The target was rat C-type lectin domain family 4 member A, specifically its C-type lectin domain.

Target sequence: SKASWSESEKNCFSMGAHLLVIHSKEEQDFITGILNRDAAYFIGLWDSGHRQWQWVSQTPYNASATFWHKGEPSSDDEKCVIINHLNSGWGWNDIPCSGKQQSVCQM

Starting nanobody, numbered sequentially along the chain: QVQLVESGGGLVQPGGSLRLSCAASGFTFRDHAMNWVRQPPGKGLEWVSAISDSNGGTYYADSVEGRFTIIRDNDKKMVYLQMTSLKTEDTAVYYCARVEILNGNIIIINFDPEGQGTQVTVSS

Predicted starting complex, target first:
């Protein structure tokens, strides 16, 4: 079912997990190979303010290992991140944290 | 069409045992790691156990380790959950689902159960 970012993280937490953290191209490629192209999925990346992107796992944000769609991130008030498939392929997009999406949890 | 059909639930007393079954069809069963999740009354889904597709690895939530055993039979396309020493807090609807494993971490895509689940009720 679809839920907001905070609800999704709470659901992951109830299972002893957290929203997905992507450390590398290999991990990005693995995940996108198993996701449904017709859906968008929250991951564990969020903006703590002024485009200070943070992973839920305390992993440092590494600008060299990011997979944003071209032109993203696009808006100060879109503080949560999905992974979705567009005509140009898979990538990350910022969206409002209140938006309802599917999600990926990692244990 | 992917189908997962859970069965084997029932009413048991604390300390009792049950074996849950999950019959799978519509996908290449042996190529997928499988898990059990449960939904206690009035609560969200709670992960229980997982079994890998290739190396036979089994994984358990702390709350069930030592009491539950996950088993798979690739020939019959079945996953089982052998439950022993049942407690009232194990009362839930139990679902099986496919999972992925990435670098030793269990990846859960989409929380929606794929089957109808099977009810386990533990009460004195």

All structures and binding effects described here were predicted by computation rather than measured.

The first trial was I108F. The binder's Ile108 lay against target Met15 and Met107 and made a backbone hydrogen bond with Cys105. Predicted affinity increased, and the variant became the baseline, the design on which further swaps were made. Phe108 kept those interactions and also packed against Cys105, so the broad ring probably covered this sulfur-rich, nonpolar patch more fully.

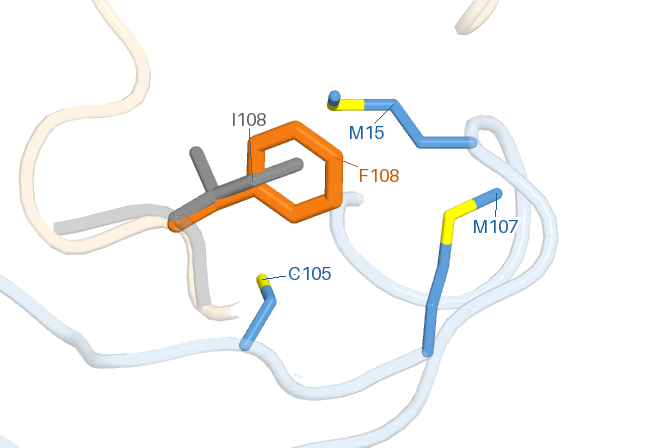
I108F, with the old side chain in gray, the new one in orange, and target Met15, Cys105 and Met107 in blue. Only one of the repeated predictions is pictured each time, with dashes for its possible hydrogen bonds; the discussion ignores those that don't recur across predictions.

Next came I106L, at a residue that both rested on target Met107 and hydrogen-bonded to it, backbone to backbone. The swap increased predicted affinity and was kept. Leu106 had the same contacts as isoleucine, so they did not explain the gain; moving the branch point away from the backbone may have eased the fit.

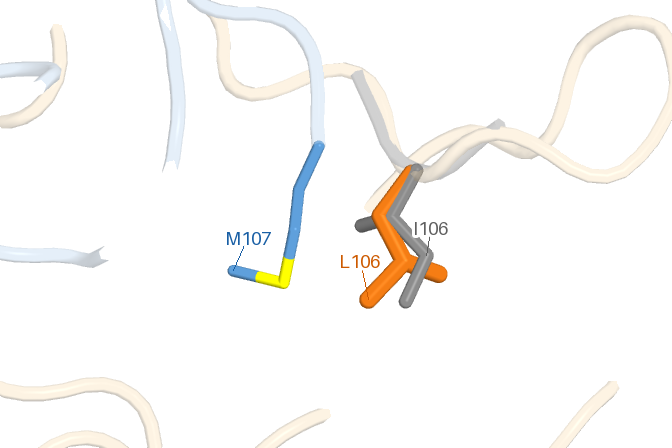
I106L beside target Met107.

N103H/N105L/I107N/F108I were tried together. In the baseline, Asn103 hydrogen-bonded to target Glu27, Asn105 and Ile107 touched target Gln106, and Phe108 covered the methionine patch. Predicted affinity decreased sharply, and the binder could not be placed reliably. Giving up the ring and making position 107 polar were plausible costs, but the trial could not separate them from the other swaps.

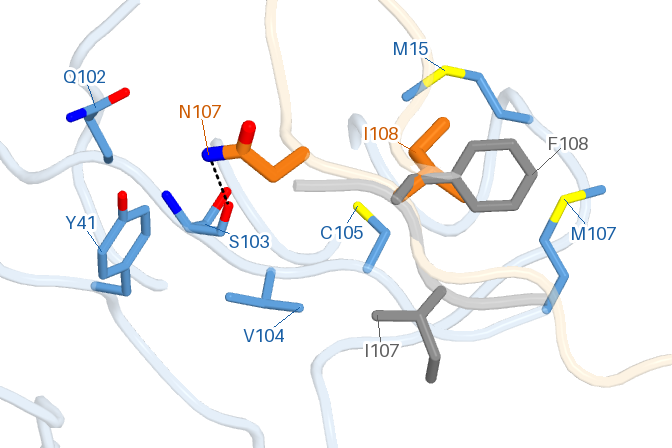
F108I and I107N among target residues including Met15, Tyr41, Val104, Cys105 and Met107.

I101F enlarged a binder residue that only grazed target Phe30. Predicted affinity decreased, and Ile101 stayed. The new ring hardly reached Phe30 either, while binder Glu100 lost its contact with that residue and binder Phe111 gained one with target Cys105. The extra bulk seemed to disturb the loop without finding a surface of its own.

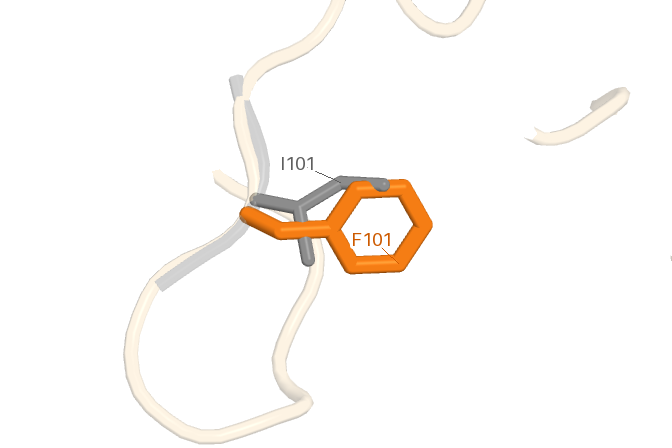
I101F, with no target residue near enough to be drawn.

F108V put a small, branched side chain in place of the ring lying on target Met15, Cys105 and Met107. The result was a large decrease in predicted affinity, with no dependable model of the complex. Valine, although hydrophobic, was probably too short to span the patch.

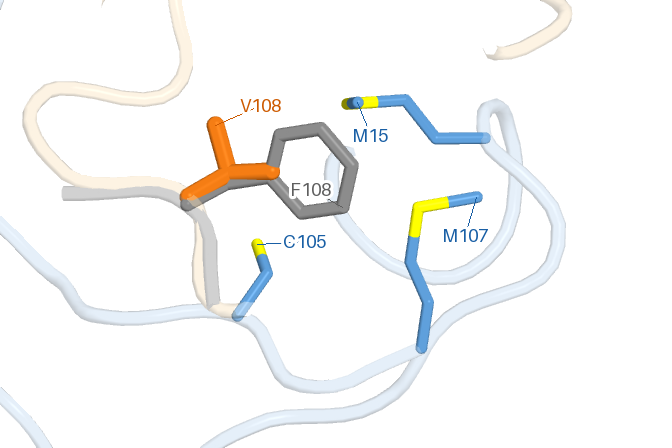
F108V with target Met15, Cys105 and Met107.

With L106R, a long, charged residue replaced the leucine that packed and paired its backbone with target Met107. Predicted affinity decreased steeply, and the binding geometry became uncertain. Arginine could in principle have made the same backbone bond, which suggested that the trouble lay in setting its side chain against a nonpolar methionine.

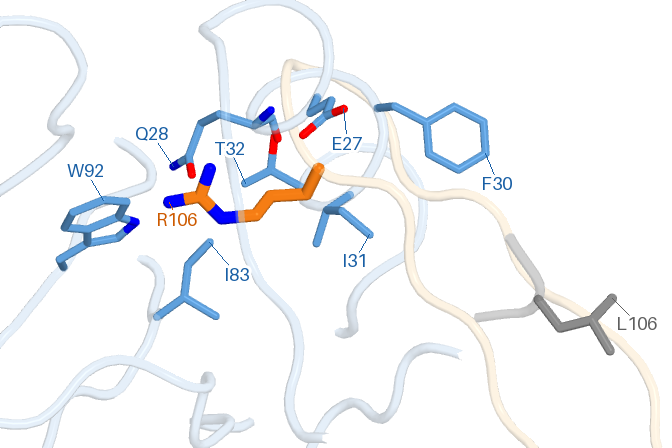
L106R laid onto the earlier design's pose, with target residues including Glu27, Phe30, Ile31 and Trp92.

The following trial combined L102I/L106D/I109P/F111L. Leu102 had touched Glu27, Phe30 and Ile31 on a target helix, and Ile109 had nestled among target Ile34, Leu35, Tyr41 and Val104. Leu106 and Phe111 had met target Met107 and Met15, respectively. This set greatly decreased predicted affinity and left no trustworthy pose. Proline may have distorted the stretch that paired with the target's strand, and aspartate brought charge to a nonpolar contact, though neither was tested alone.

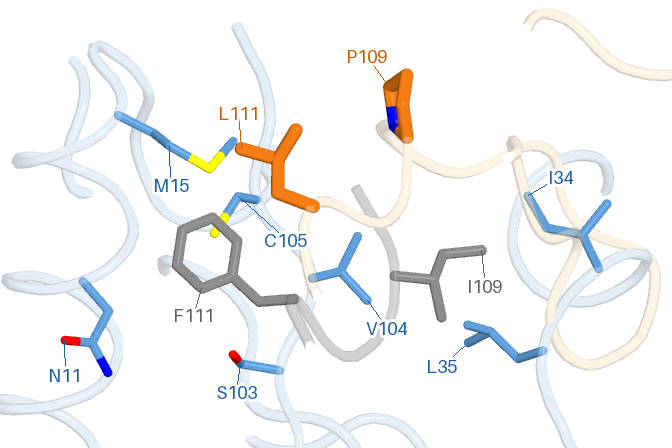
I109P and F111L laid onto the earlier design's pose, near target Met15, Ile34, Leu35 and Val104.

F108M exchanged the ring on target Met15, Cys105 and Met107 for a flexible, sulfur-containing chain. Predicted affinity decreased, so Phe108 remained. Met108 reached the same partners and held the backbone bond to Cys105. The contacts alone gave no reason for the loss, but a flat, rigid ring may have packed more closely and given up less freedom on binding.

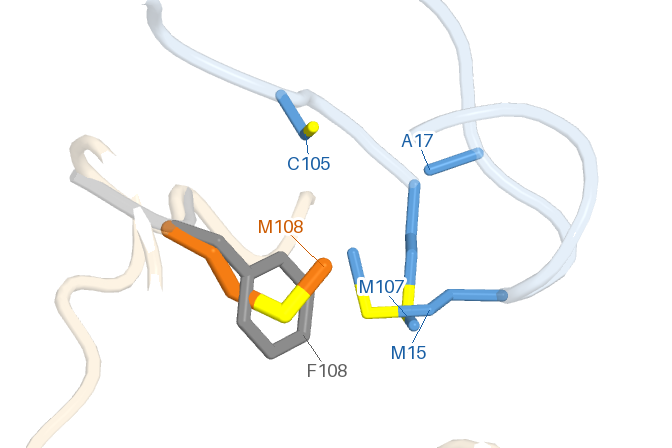
F108M with target Met15, Ala17, Cys105 and Met107.

In L106T, the leucine against target Met107 gave way to a shorter residue bearing a hydroxyl. There was a large decrease in predicted affinity, and no binding mode could be assigned with confidence. Since threonine was uncharged and still fared badly, the position appeared to need a properly hydrophobic side chain, as leucine and isoleucine had provided.

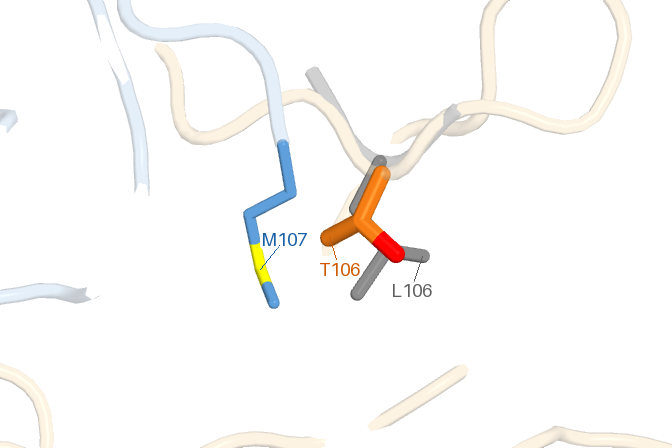
L106T beside target Met107.

E100V removed a charge from the binder where Glu100 leaned on target Phe30 and Ile34. Predicted affinity was essentially unchanged, and the baseline stood. Val100 touched the same helix residues, and binder Asn110 picked up a hydrogen bond to the backbone of target Ser1. Glutamate had probably been packing through its methylene groups, a job valine could do about equally well.

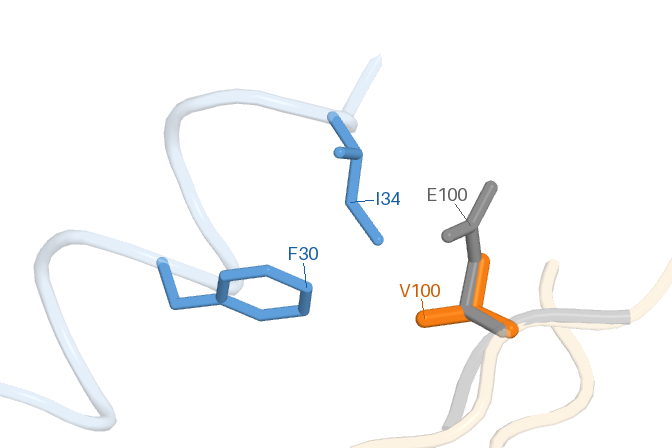
E100V with target Phe30 and Ile34.

N105I replaced a polar binder residue that rested against target Gln106. Predicted affinity increased, and Ile105 entered the baseline, although it only brushed target Gln106 and Met107. Elsewhere, binder Leu45 and Asn110 regained hydrogen bonds seen in the starting design, to target Ser14 and Ser1 respectively. Binder Glu100 let go of target Phe30, and binder Leu102 of target Glu27 and Ile31. The benefit may therefore have come from a small resettling of the binder, since local packing did not account for it.

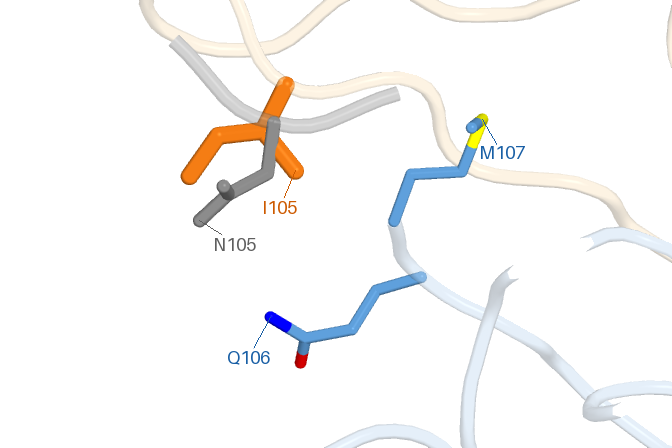
N105I near target Gln106 and Met107.

F111H substituted a smaller, more polar ring for the phenylalanine on target Met15. This decreased predicted affinity and was set aside. His111 left Met15 and made only glancing contact with target Ser1 and Gln102, while binder Asn110 shifted its packing from target Gln102 to Ser103. Lost nonpolar cover over Met15 was the likely cost in this background.

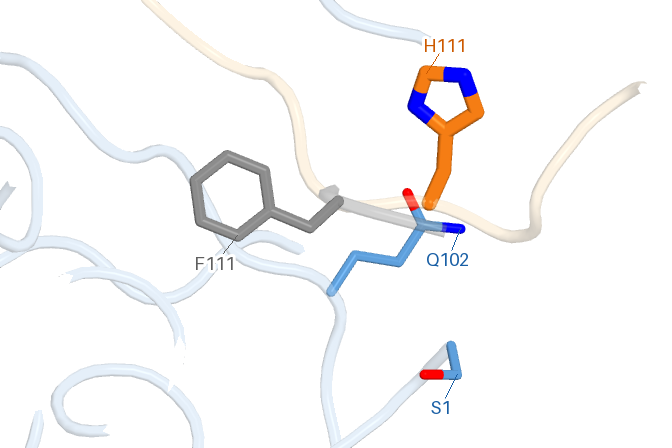
F111H near target Ser1 and Gln102, with the old binder laid onto the new pose.

Then came I105V/L106V/N110L/F111T. Ile105 had skimmed target Gln106 and Met107, while Leu106 and Phe111 had sat on target Met107 and Met15, respectively. Asn110 had touched target Gln102 and hydrogen-bonded to the backbones of Ser1 and Ser103. Predicted affinity decreased sharply. Val105 met target Gln106, and Val106 kept leucine's interactions. Leu110 retained the Ser103 bond but traded Ser1 and Gln102 for target Asn11 and Cys105, and Thr111 came off Met15. Binder Ile109 also lost target Ile34, although binder Leu102 and Phe108 gained target Glu27 and Ala17. The losses apparently outweighed the new packing, but no single swap could be blamed.

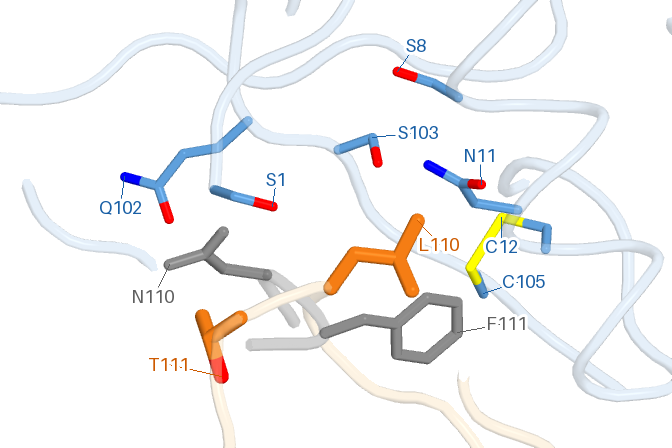
N110L and F111T among target residues including Ser1, Asn11, Gln102, Ser103 and Cys105.

N110Y changed only the binder asparagine that engaged target Ser1, Gln102 and Ser103. A large decrease in predicted affinity followed, and the complex had no convincing arrangement. Tyrosine was perhaps too bulky for this polar corner, where crowding could have upset the backbone pairing with Ser103.

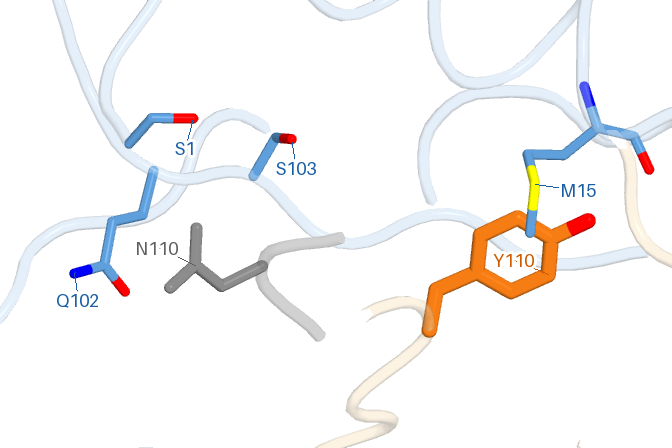
N110Y laid onto the earlier design's pose, with target Ser1, Met15, Gln102 and Ser103.

E100V/L102Y/N110S/F111H altered both ends of the binding loop. At this point Glu100 touched target Ile34, Leu102 touched target Phe30, Asn110 engaged target Ser1, Gln102 and Ser103, and Phe111 lay on target Met15. Predicted affinity increased, and all four swaps were carried forward. Val100 packed against both Phe30 and Ile34, and Tyr102 stayed on Phe30. Ser110 lost the Ser1 bond but kept its other contacts and added a hydrogen bond to Gln102, while His111 found no consistent partner. E100V alone had been neutral and F111H unfavorable, so the gain plausibly came from Tyr102, Ser110 or the swaps acting together.

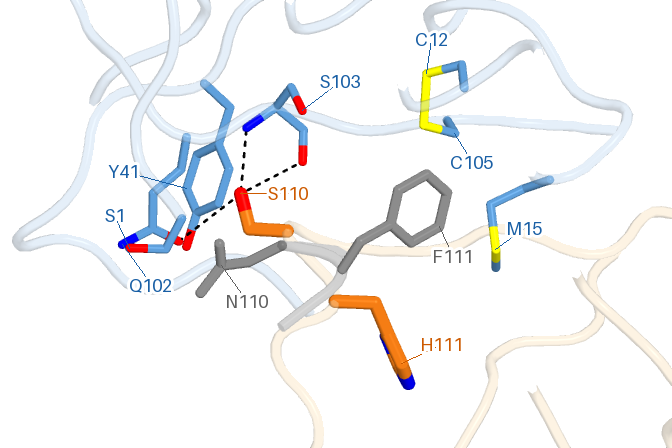
N110S and F111H among target residues including Ser1, Met15, Gln102 and Ser103.

F108Y added a hydroxyl to the ring that now contacted target Met15, Ala17, Cys105 and Met107. The swap decreased predicted affinity greatly. Tyr108 held the backbone bond to Cys105 but packed only against Met15. Binder Val37 lost its own contact with Met15, while binder Tyr102 gained target Glu27. The nonpolar site probably offered the hydroxyl neither room nor a good partner.

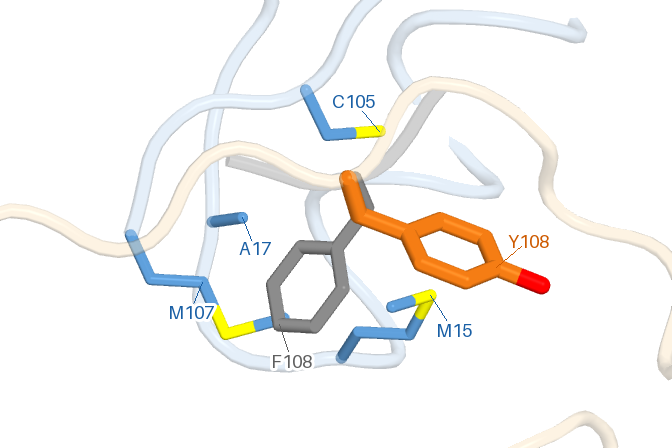
F108Y with target Met15, Ala17, Cys105 and Met107.

F108I restored the starting residue in place of the phenylalanine on that same patch. Predicted affinity decreased by a wide margin. Ile108 kept the backbone bond and both target methionines but no longer packed against Ala17 or Cys105. Binder Val37 and Ser110 also lost their packing on target Met15 and Gln102, respectively. As in the first trial, the ring seemed to fill space that isoleucine could not.

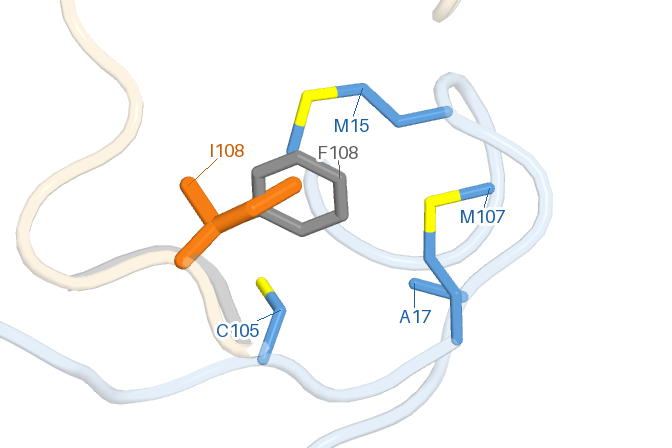
F108I with target Met15, Ala17, Cys105 and Met107.

The best design overall carried E100V/L102Y/N105I/I106L/I108F/N110S/F111H. It had a confidently modelled interface and a large increase in predicted affinity over the start.

Final sequence: QVQLVESGGGLVQPGGSLRLSCAASGFTFRDHAMNWVRQPPGKGLEWVSAISDSNGGTYYADSVEGRFTIIRDNDKKMVYLQMTSLKTEDTAVYYCARVVIYNGILIFISHDPEGQGTQVTVSS

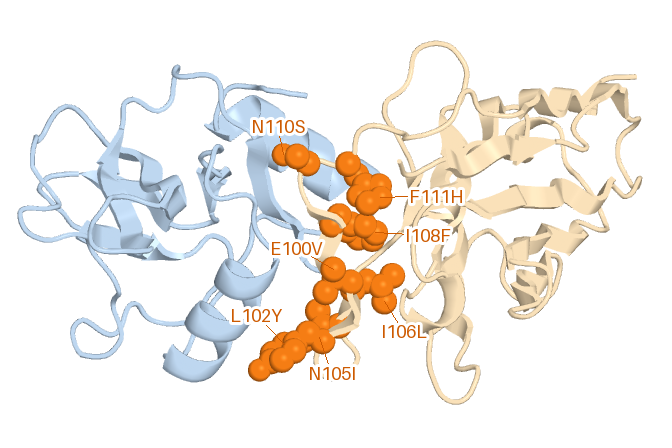
The whole final complex, with the target in pale blue, the binder in pale orange and the side chains that differ from the start as orange spheres.

Taken together, the predictions favored a binder loop that paired with the target's terminal strand, through backbone bonds from binder positions 106, 108 and 110 to target Met107, Cys105 and Ser103. Position 108 did best with phenylalanine, filling the patch formed by target Met15, Ala17, Cys105 and Met107, with binder Val37 and Trp47 alongside. Position 106 preferred leucine, and position 110 suited a small polar residue near target Gln102. Binder Val100, Tyr102, Ile107 and Ile109 supplied nonpolar or aromatic cover for target Phe30, Ile31, Ile34, Leu35 and Tyr41, and isoleucine was favored over asparagine at 105 despite little contact. The predictions argued against smaller, flexible or hydroxyl-bearing residues at 108, polar or charged ones at 106, and bulky rings at 101 or 110.